A patch that mixes greasy side chains with polar ones asks two things of a binder: cover the hydrocarbon, and leave no buried polar group without a partner. This site on a DRBM domain-containing protein from Trametes posed that problem to a nanobody, with leucines and a methionine lying among glutamines, a tyrosine and a glutamate.

Target: MPRYLVELNNYLQKQGQSSALGWTESQTGAGNNILWTMTCKLNGEVMGSATAHQKGAAKEEAARQTLVTLGLLAEGGSAQ

Starting nanobody: QVQLVESGGGLVQPGRSLRLSCAASGYTGSIRTMAWYRQAPGKQRELVASIFSAGFTIYADSVKGRFTISRDNGKNTVYLQMNSLKPEDTAVYYCNVGLNKYWGQGTQVTVSS

Predicted complex (target, then binder):
């Protein structure tokens, strides 16, 4: 279930800055090896970018990176 | 070696304005995030405002409409225009770059009658 994208959207709405959010997408590869790259931008600045076999997974990871860039999530973010 | 030099603090009366500046030097590559934090005595340091290289900005609720963050990308300098100052704005103001990576030494802002 997507979690980081929801958190990012909620944060931007709370700040009154939802209109700053933009996404770009691209594909690479051929046949069964298609990869999706999703890039999150705020006011045109790249904040996070990720590649995955599913567009939704790439978008969630890019949202996670964006939250890290904004200082809302710790880099690496796993149990140690 | 990264150095951050803050200036512009001082003692002012309520309702007046101050403009803080912070110049960053020695940084390799572009600086993505520049920010101002503040810490009043006995309180935790809190974010005041952040600005990203393309101009996206974040403000604490307590300063929205009164403070404006801006940056000069050519000089790696961040500014904080502080209007309608209140006694509760009294704090040491710190420049920050790199998401808590580099910090200035701080500049005192005192708002008092």
């Amino acid at each position: 279930m997507p979690r980081y994208l929801v958190e990012l959207n909620n944060y931007l709405q709370k700040q009154g800055q939802s209109s700053a959010l933009g996404w770009t997408e691209s594909q690479t590869g051929a046949g069964n090896n298609i990869l999706w790259t999703m890039t999150c931008k705020l006011n045109g600045e790249v904040m996070g970018s990720a590649t995955a076999h599913q567009k939704g997974a790439a978008k969630e990871e890019a949202a996670r990176q964006t939250l890290v860039t904004l200082g809302l999530l710790a880099e690496g973010g796993s149990a140690q | 070696q990264v150095q951050l030099v803050e200036s512009g603090g001082g003692l002012v009366q309520p309702g007046r304005s101050l403009r803080l500046s912070c110049a960053a030097s020695g940084y390799t590559g572009s600086i993505r995030t520049m920010a101002w934090y503040r810490q009043a005595p006995g309180k935790q340091r809190e974010l005041v405002a952040s600005i990203f290289s393309a101009g996206f900005t974040i403000y604490a609720d307590s300063v929205k409409g009164r403070f404006t963050i801006s940056r000069d990308n050519g000089k790696n300098t961040v500014y904080l225009q502080m209007n309608s100052l209140k006694p509760e704005d009294t704090a040491v103001y710190y420049c920050n770059v790199g998401l808590n990576k580099y910090w200035g030494q701080g500049t005192q802002v005192t708002v008092s009658s």

Nothing here was measured; all structures and outcomes came from computer prediction. Numbering runs sequentially along each chain, not by an antibody scheme. Each round swapped nanobody residues in the best design so far, called the parent.

## Round 1: Positions 57, 58 and 99

The swaps were Thr57 to Ile and Ile58 to Ala in the CDR2 loop, and Leu99 to Thr in CDR3. Thr57 had made a backbone hydrogen bond to target Gln17, Ile58 had grazed target Tyr11, Gln15 and Leu70, and Leu99 had rested on target Thr69. In predicted binding, the advantage went to the variant, which became the parent.

Positions 57 and 99 kept their contacts. Binder Leu47 now met target Gly71 and Leu72, and binder Tyr59 gained a backbone hydrogen bond to target Tyr11, while binder Ser53 and Phe56 let go of target Glu45 and Asn43, respectively. No single swap could be credited.

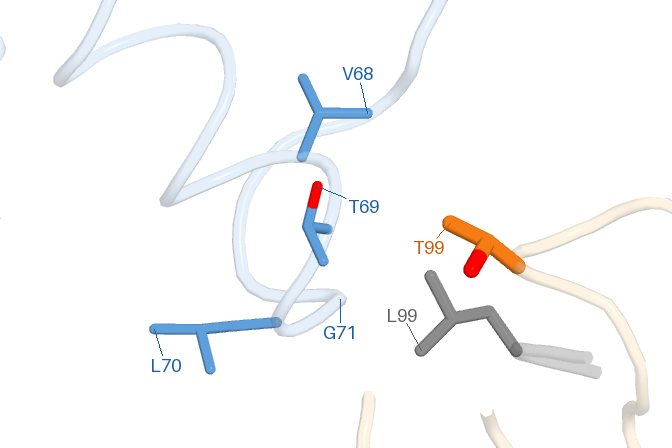
Leu99 to Thr near target Val68, Thr69 and Leu70, with the old side chain gray, the new one orange and target residues blue. In every panel, a dashed line is a polar contact in that particular model; a bond that most other predictions lack is treated as absent in the text.

## Round 2: Position 58

Ala58 to Met replaced a methyl group that only brushed target Tyr11 and Leu70. Following this swap, the nanobody was predicted to bind more weakly, and the parent stayed.

Methionine pressed against target Tyr11, Leu70 and Leu72, and binder Ser53 regained a hydrogen bond, but the new contacts of binder Leu47 and Tyr59 vanished. The longer side chain may have propped its neighbors away.

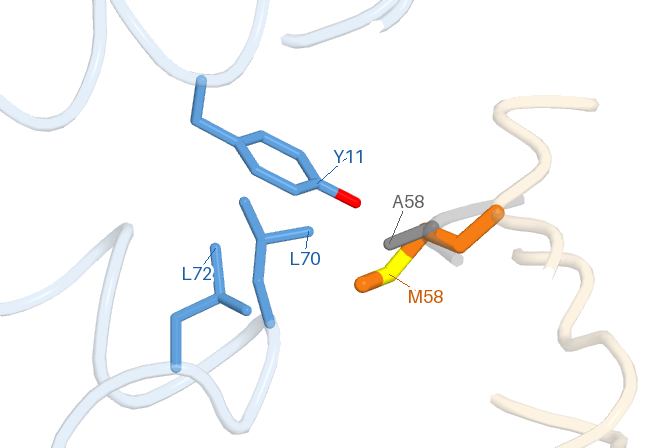
Ala58 to Met near target Tyr11, Leu70 and Leu72.

## Round 3: A ring at 58

Ala58 to Tyr put a ring in the same spot beside target Tyr11 and Leu70. Against the target, this variant was modelled as far worse than the parent and was dropped. No reliable binding pose emerged; a rigid ring was probably even harder to accommodate than methionine.

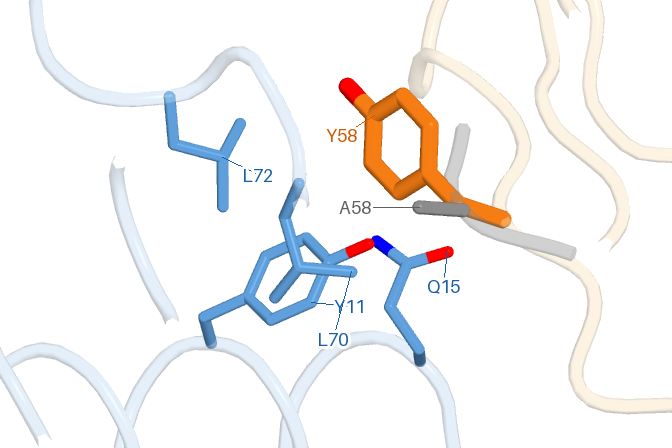
Ala58 to Tyr near target Tyr11, Gln15, Leu70 and Leu72.

## Round 4: Position 52

Phe52 to Ser removed a CDR2 ring that lay across target Glu45, Met47, Thr69 and Leu70. The prediction marked it as sharply affinity-lowering, so phenylalanine stayed. The variant could not be placed with confidence, plausibly because serine was too small and polar to cover that surface.

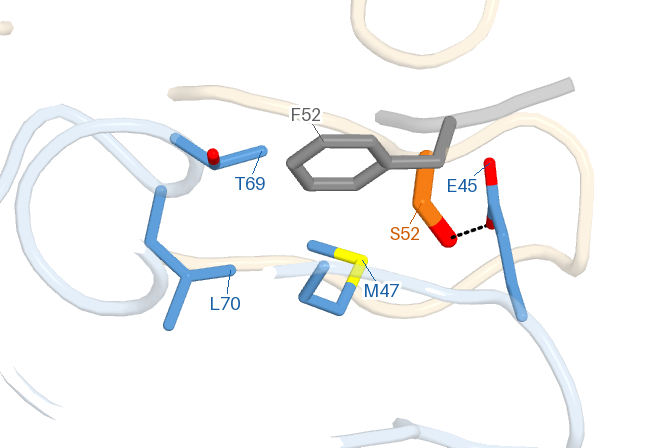
Phe52 to Ser near target Glu45, Met47, Thr69 and Leu70.

## Round 5: Position 32

Arg32 to Lys changed a CDR1 residue that formed a salt bridge with target Glu45 and a hydrogen bond to the backbone of target Val46. Set against the parent, the variant had the advantage in computed binding and took its place.

Lysine kept the hydrogen bond and still leaned on Glu45, without the salt bridge. Binder Ser53 gained a hydrogen bond to that glutamate, and binder Ala58 settled against target Tyr11. The smaller charged group may have freed Glu45 to pair with CDR2.

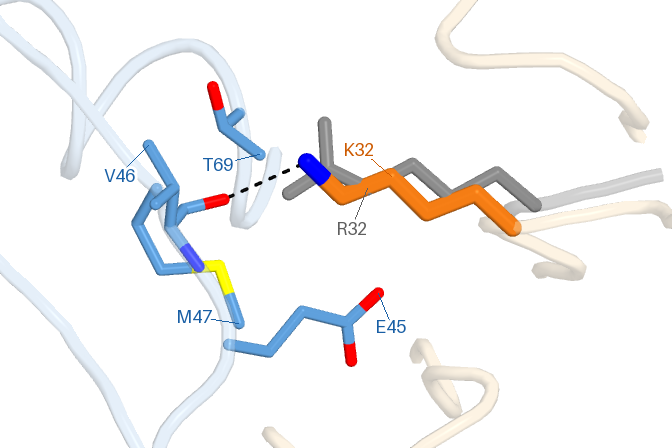
Arg32 to Lys near target Glu45, Val46 and Met47.

## Round 6: Position 54

Ala54 to Gly trimmed a CDR2 residue that both touched target Glu45 and made a backbone hydrogen bond to it. After the swap, predicted binding was stronger, and this became the parent.

Only the hydrogen bond remained. Glycine allows backbone angles that other residues resist, so the loop may have made that bond with less strain.

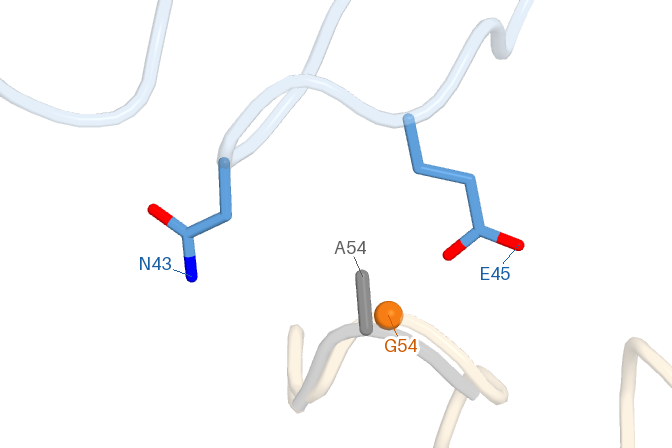
Ala54 to Gly near target Asn43 and Glu45.

## Round 7: Positions 53, 55 and 57

Ser53 to Arg, Gly55 to Tyr and Ile57 to Lys came together. Ser53 had hydrogen-bonded to target Glu45, Gly55 had skimmed target Asn43 and Glu45, and Ile57's backbone had held target Gln17. The variant performed far worse than the parent in the prediction and was discarded. It had no dependable pose; crowding near Glu45 was one possible cause.

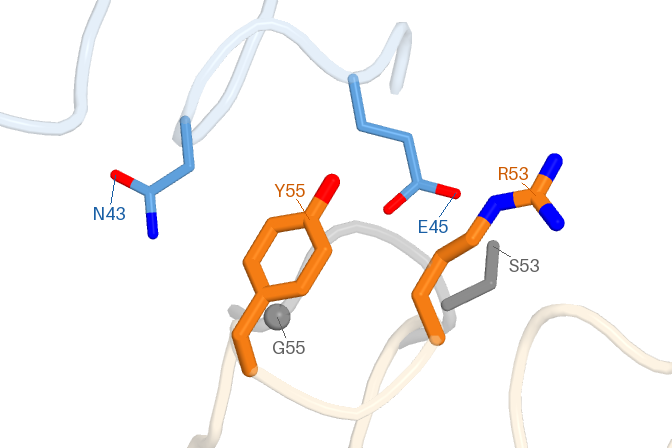
Ser53 to Arg and Gly55 to Tyr, laid onto the parent's pose near target Asn43 and Glu45.

## Round 8: Positions 32, 54 and 58

Lys32 to Arg and Gly54 to Ser altered two partners of target Glu45, while Ala58 to Ile enlarged a residue lightly touching target Tyr11 and Leu70. The set was computed to lower affinity greatly and was not kept. Without a trustworthy pose, contacts could not explain the loss.

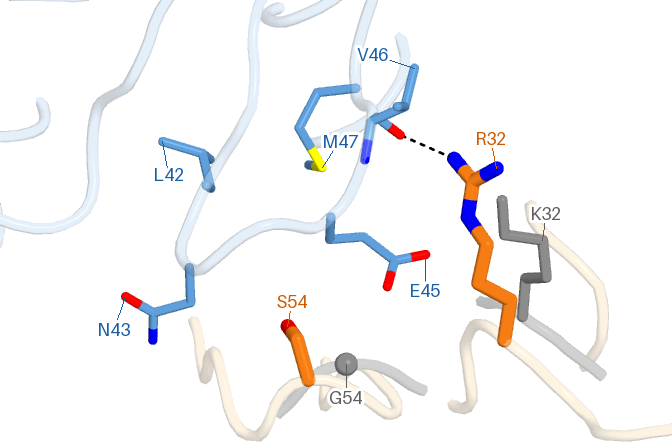
Lys32 to Arg and Gly54 to Ser near target Asn43, Glu45 and Val46.

## Round 9: Position 57

Ile57 to Leu moved a side-chain branch on the residue whose backbone bonded to target Gln17. In predicted binding, the parent won by a wide margin and stayed.

The hydrogen bond survived, so contacts did not explain this. Isoleucine branches next to the backbone, which may have helped hold the chain extended.

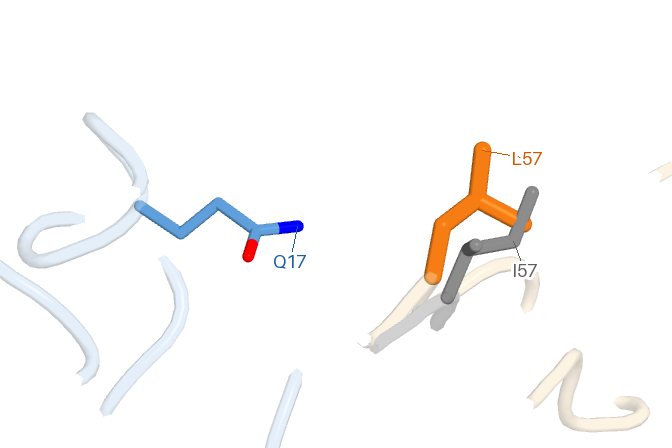
Ile57 to Leu near target Gln17.

## Round 10: Position 56

Phe56 to Pro replaced a CDR2 side chain nestled among target Leu12, Gln17, Ala20, Leu42 and Leu70. Following the swap, binding was expected to be much weaker, and the parent stood. No convincing pose was found. Proline probably left this largely hydrophobic pocket empty and may also have bent the loop.

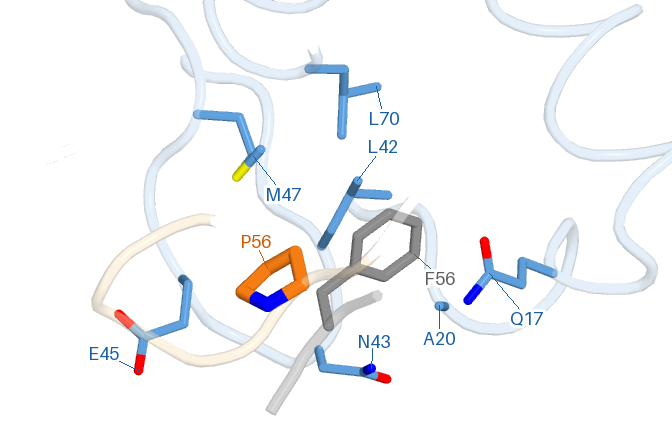
Phe56 to Pro near target Gln17, Ala20, Leu42 and Leu70.

## Round 11: Positions 52, 59 and 99

The swaps were Phe52 to Tyr, Tyr59 to Leu and Thr99 to Tyr. Phe52 had covered target Met47, Thr69 and Leu70, Tyr59 had made backbone hydrogen bonds to target Tyr11 and Gln15, and Thr99 had grazed target Val68 and Thr69. The modelled variant fared far worse than the parent and was dropped. Its placement was uncertain, and any of the three could have been responsible.

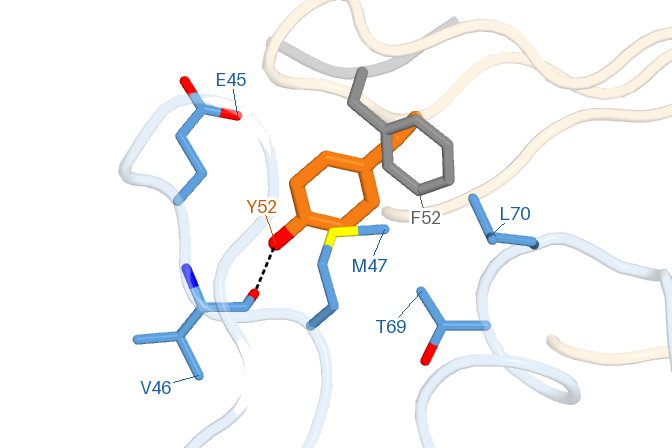
Phe52 to Tyr near target Met47, Thr69 and Leu70.

## Round 12: Positions 32, 58 and 99

Lys32 to Arg, Ala58 to Ile and Thr99 to Leu restored three starting residues. Lys32 had leaned on target Glu45, with Ala58 just reaching target Tyr11 and Leu70, and Thr99 target Val68 and Thr69. The trio was predicted to be strongly affinity-lowering and was set aside.

Arginine recovered its salt bridge and hydrogen bond, and both other side chains packed more closely. Yet binder Leu47 lost target Leu72, and hydrogen bonds broke between binder Ser50 and target Leu70, and between binder Tyr59 and target Gln15. Local gains seemed to cost the wider fit.

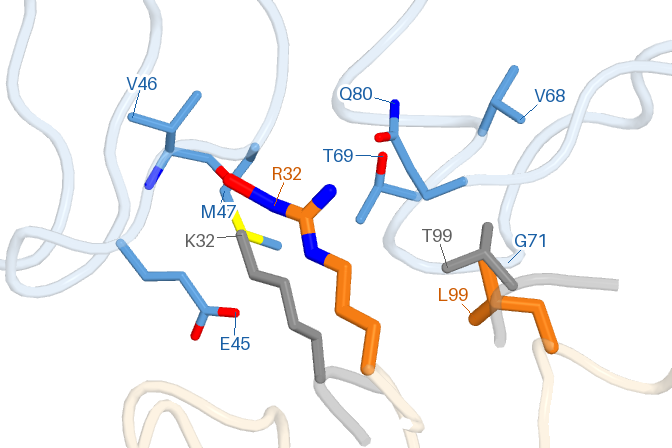
Lys32 to Arg and Thr99 to Leu near target Glu45, Val46, Val68 and Thr69.

## Round 13: A hydroxyl at 54

Gly54 to Ser added a side chain where only backbone had bonded to target Glu45. The computed binding comparison favored the parent, which stayed.

Serine kept that bond, added another and sat against Glu45, which binder Phe52 now touched too. These gains did not explain the loss, but as with alanine, a side chain here may have strained the loop.

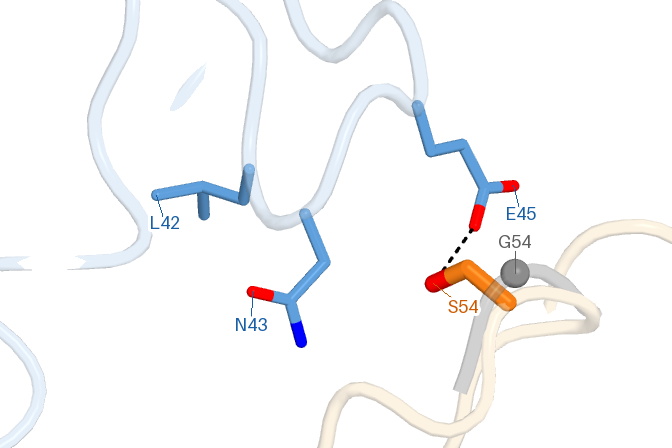
Gly54 to Ser near target Leu42, Asn43 and Glu45.

## Round 14: An unbranched chain at 57

Ile57 to Met revisited the backbone partner of target Gln17. With this swap, predicted binding weakened, and isoleucine was retained. Contacts were again unchanged. A preference for branching near the backbone would fit, though it would not explain why leucine cost more.

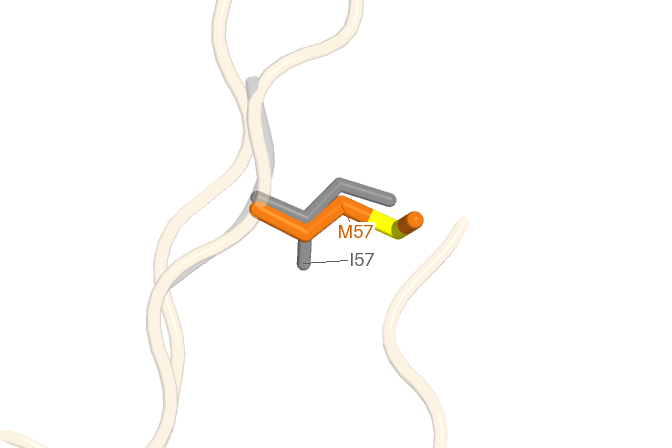
Ile57 to Met, with no target residue close enough to be drawn.

## Round 15: An amide at 52

Phe52 to Asn replaced the ring over target Met47, Thr69 and Leu70. The variant was predicted to perform worse than the parent and was not kept.

Asparagine hydrogen-bonded to the backbone of target Leu42 and touched target Glu45 and Met47. Binder Thr33 and Ser53 gained bonds to Glu45, but binder Gly54 and Ile57 lost their backbone bonds, and binder Leu47 left target Leu72. New polar contacts apparently made up only partly for the ring.

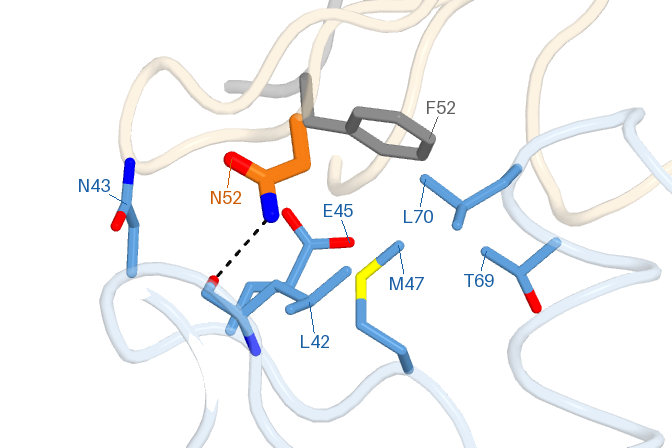
Phe52 to Asn near target Leu42, Glu45, Met47 and Leu70.

## Round 16: Positions 53, 56 and 58

Ser53 to Gly, Phe56 to Tyr and Ala58 to Gly changed, respectively, a partner of target Glu45, the ring in the target's pocket and a light contact with target Tyr11 and Leu70. The combination sharply lowered predicted affinity and was dropped. No pose was credible. A buried hydroxyl or a floppier loop could have contributed.

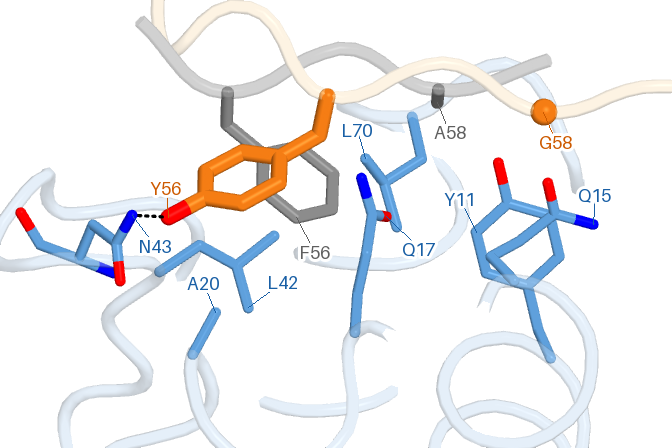
Phe56 to Tyr and Ala58 to Gly near target Tyr11, Gln17, Leu42 and Leu70.

## Round 17: Positions 50, 54 and 56

Next came Ser50 to Phe, Gly54 to Arg and Phe56 to Thr. Ser50 had hydrogen-bonded to the backbone of target Leu70, Gly54 had held target Glu45, and Phe56 had filled the pocket. Predicted binding heavily favored the parent, which remained. With three contact points altered and no reliable pose, the cause could not be isolated.

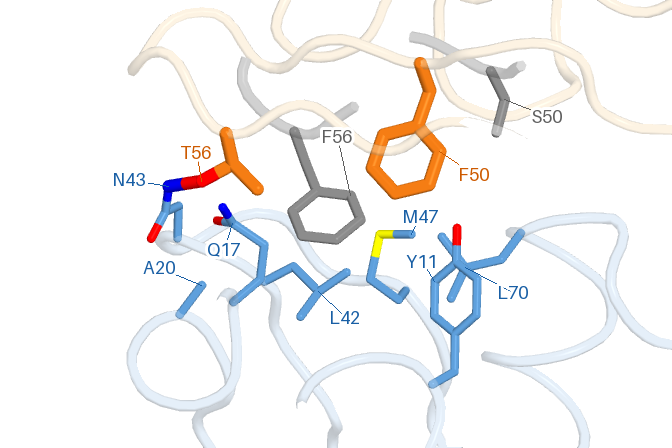
Phe56 to Thr and Ser50 to Phe near target Tyr11, Ala20, Leu42 and Leu70.

## Round 18: Position 33

Thr33 to Ser removed a methyl group from a CDR1 residue that scarcely reached target Thr69. Following the swap, the nanobody was predicted to bind more strongly, and serine was kept. It made no lasting target contact, so the contacts left the gain unexplained.

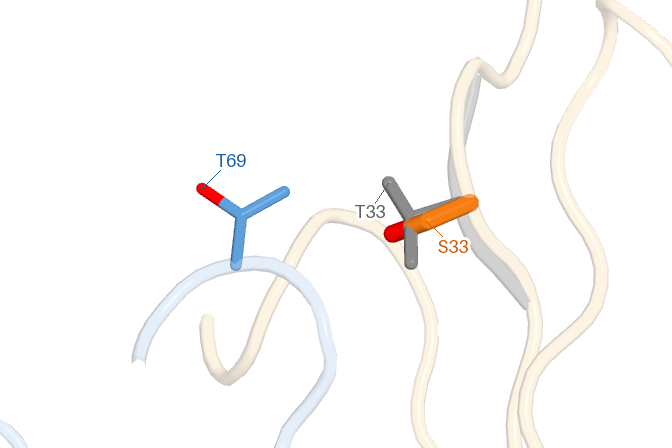
Thr33 to Ser near target Thr69.

## What this target wants

The round 18 design was the best overall, with far better predicted binding than the start. It carried Arg32 to Lys, Thr33 to Ser, Ala54 to Gly, Thr57 to Ile, Ile58 to Ala and Leu99 to Thr.

Final nanobody: QVQLVESGGGLVQPGRSLRLSCAASGYTGSIKSMAWYRQAPGKQRELVASIFSGGFIAYADSVKGRFTISRDNGKNTVYLQMNSLKPEDTAVYYCNVGTNKYWGQGTQVTVSS

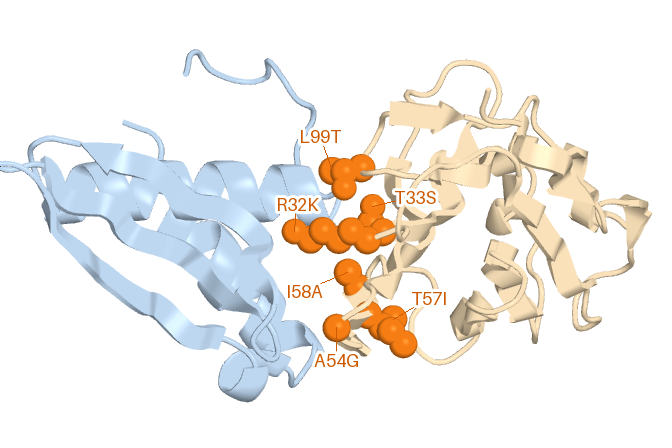
The final complex, with the target pale blue, the binder pale orange and side chains that differ from the start as orange spheres.

CDR2 carried most of the confidently modelled interface. The predictions favored phenylalanine at binder positions 52 and 56, one over target Met47, Thr69 and Leu70, the other in the pocket lined by target Leu12, Ala20 and Leu42. Hydrogen bonds surrounded them: binder Ser50 to target Leu70, Ser53 and Gly54 to target Glu45, Ile57 to target Gln17, and Tyr59 to target Tyr11 and Gln15. From the binder's framework, Leu47 covered target Gly71 and Leu72, Asp61 formed a salt bridge with target Lys14, and Lys64 bonded to target Gln15.

Around the two rings, the predictions mostly favored compact binder residues: glycine at 54, alanine at 58, serine at 33 and lysine over arginine at 32, along with isoleucine over leucine or methionine at 57. They disfavored removing either ring or adding bulk at 54 or 58, even when the larger side chain made extra contacts of its own.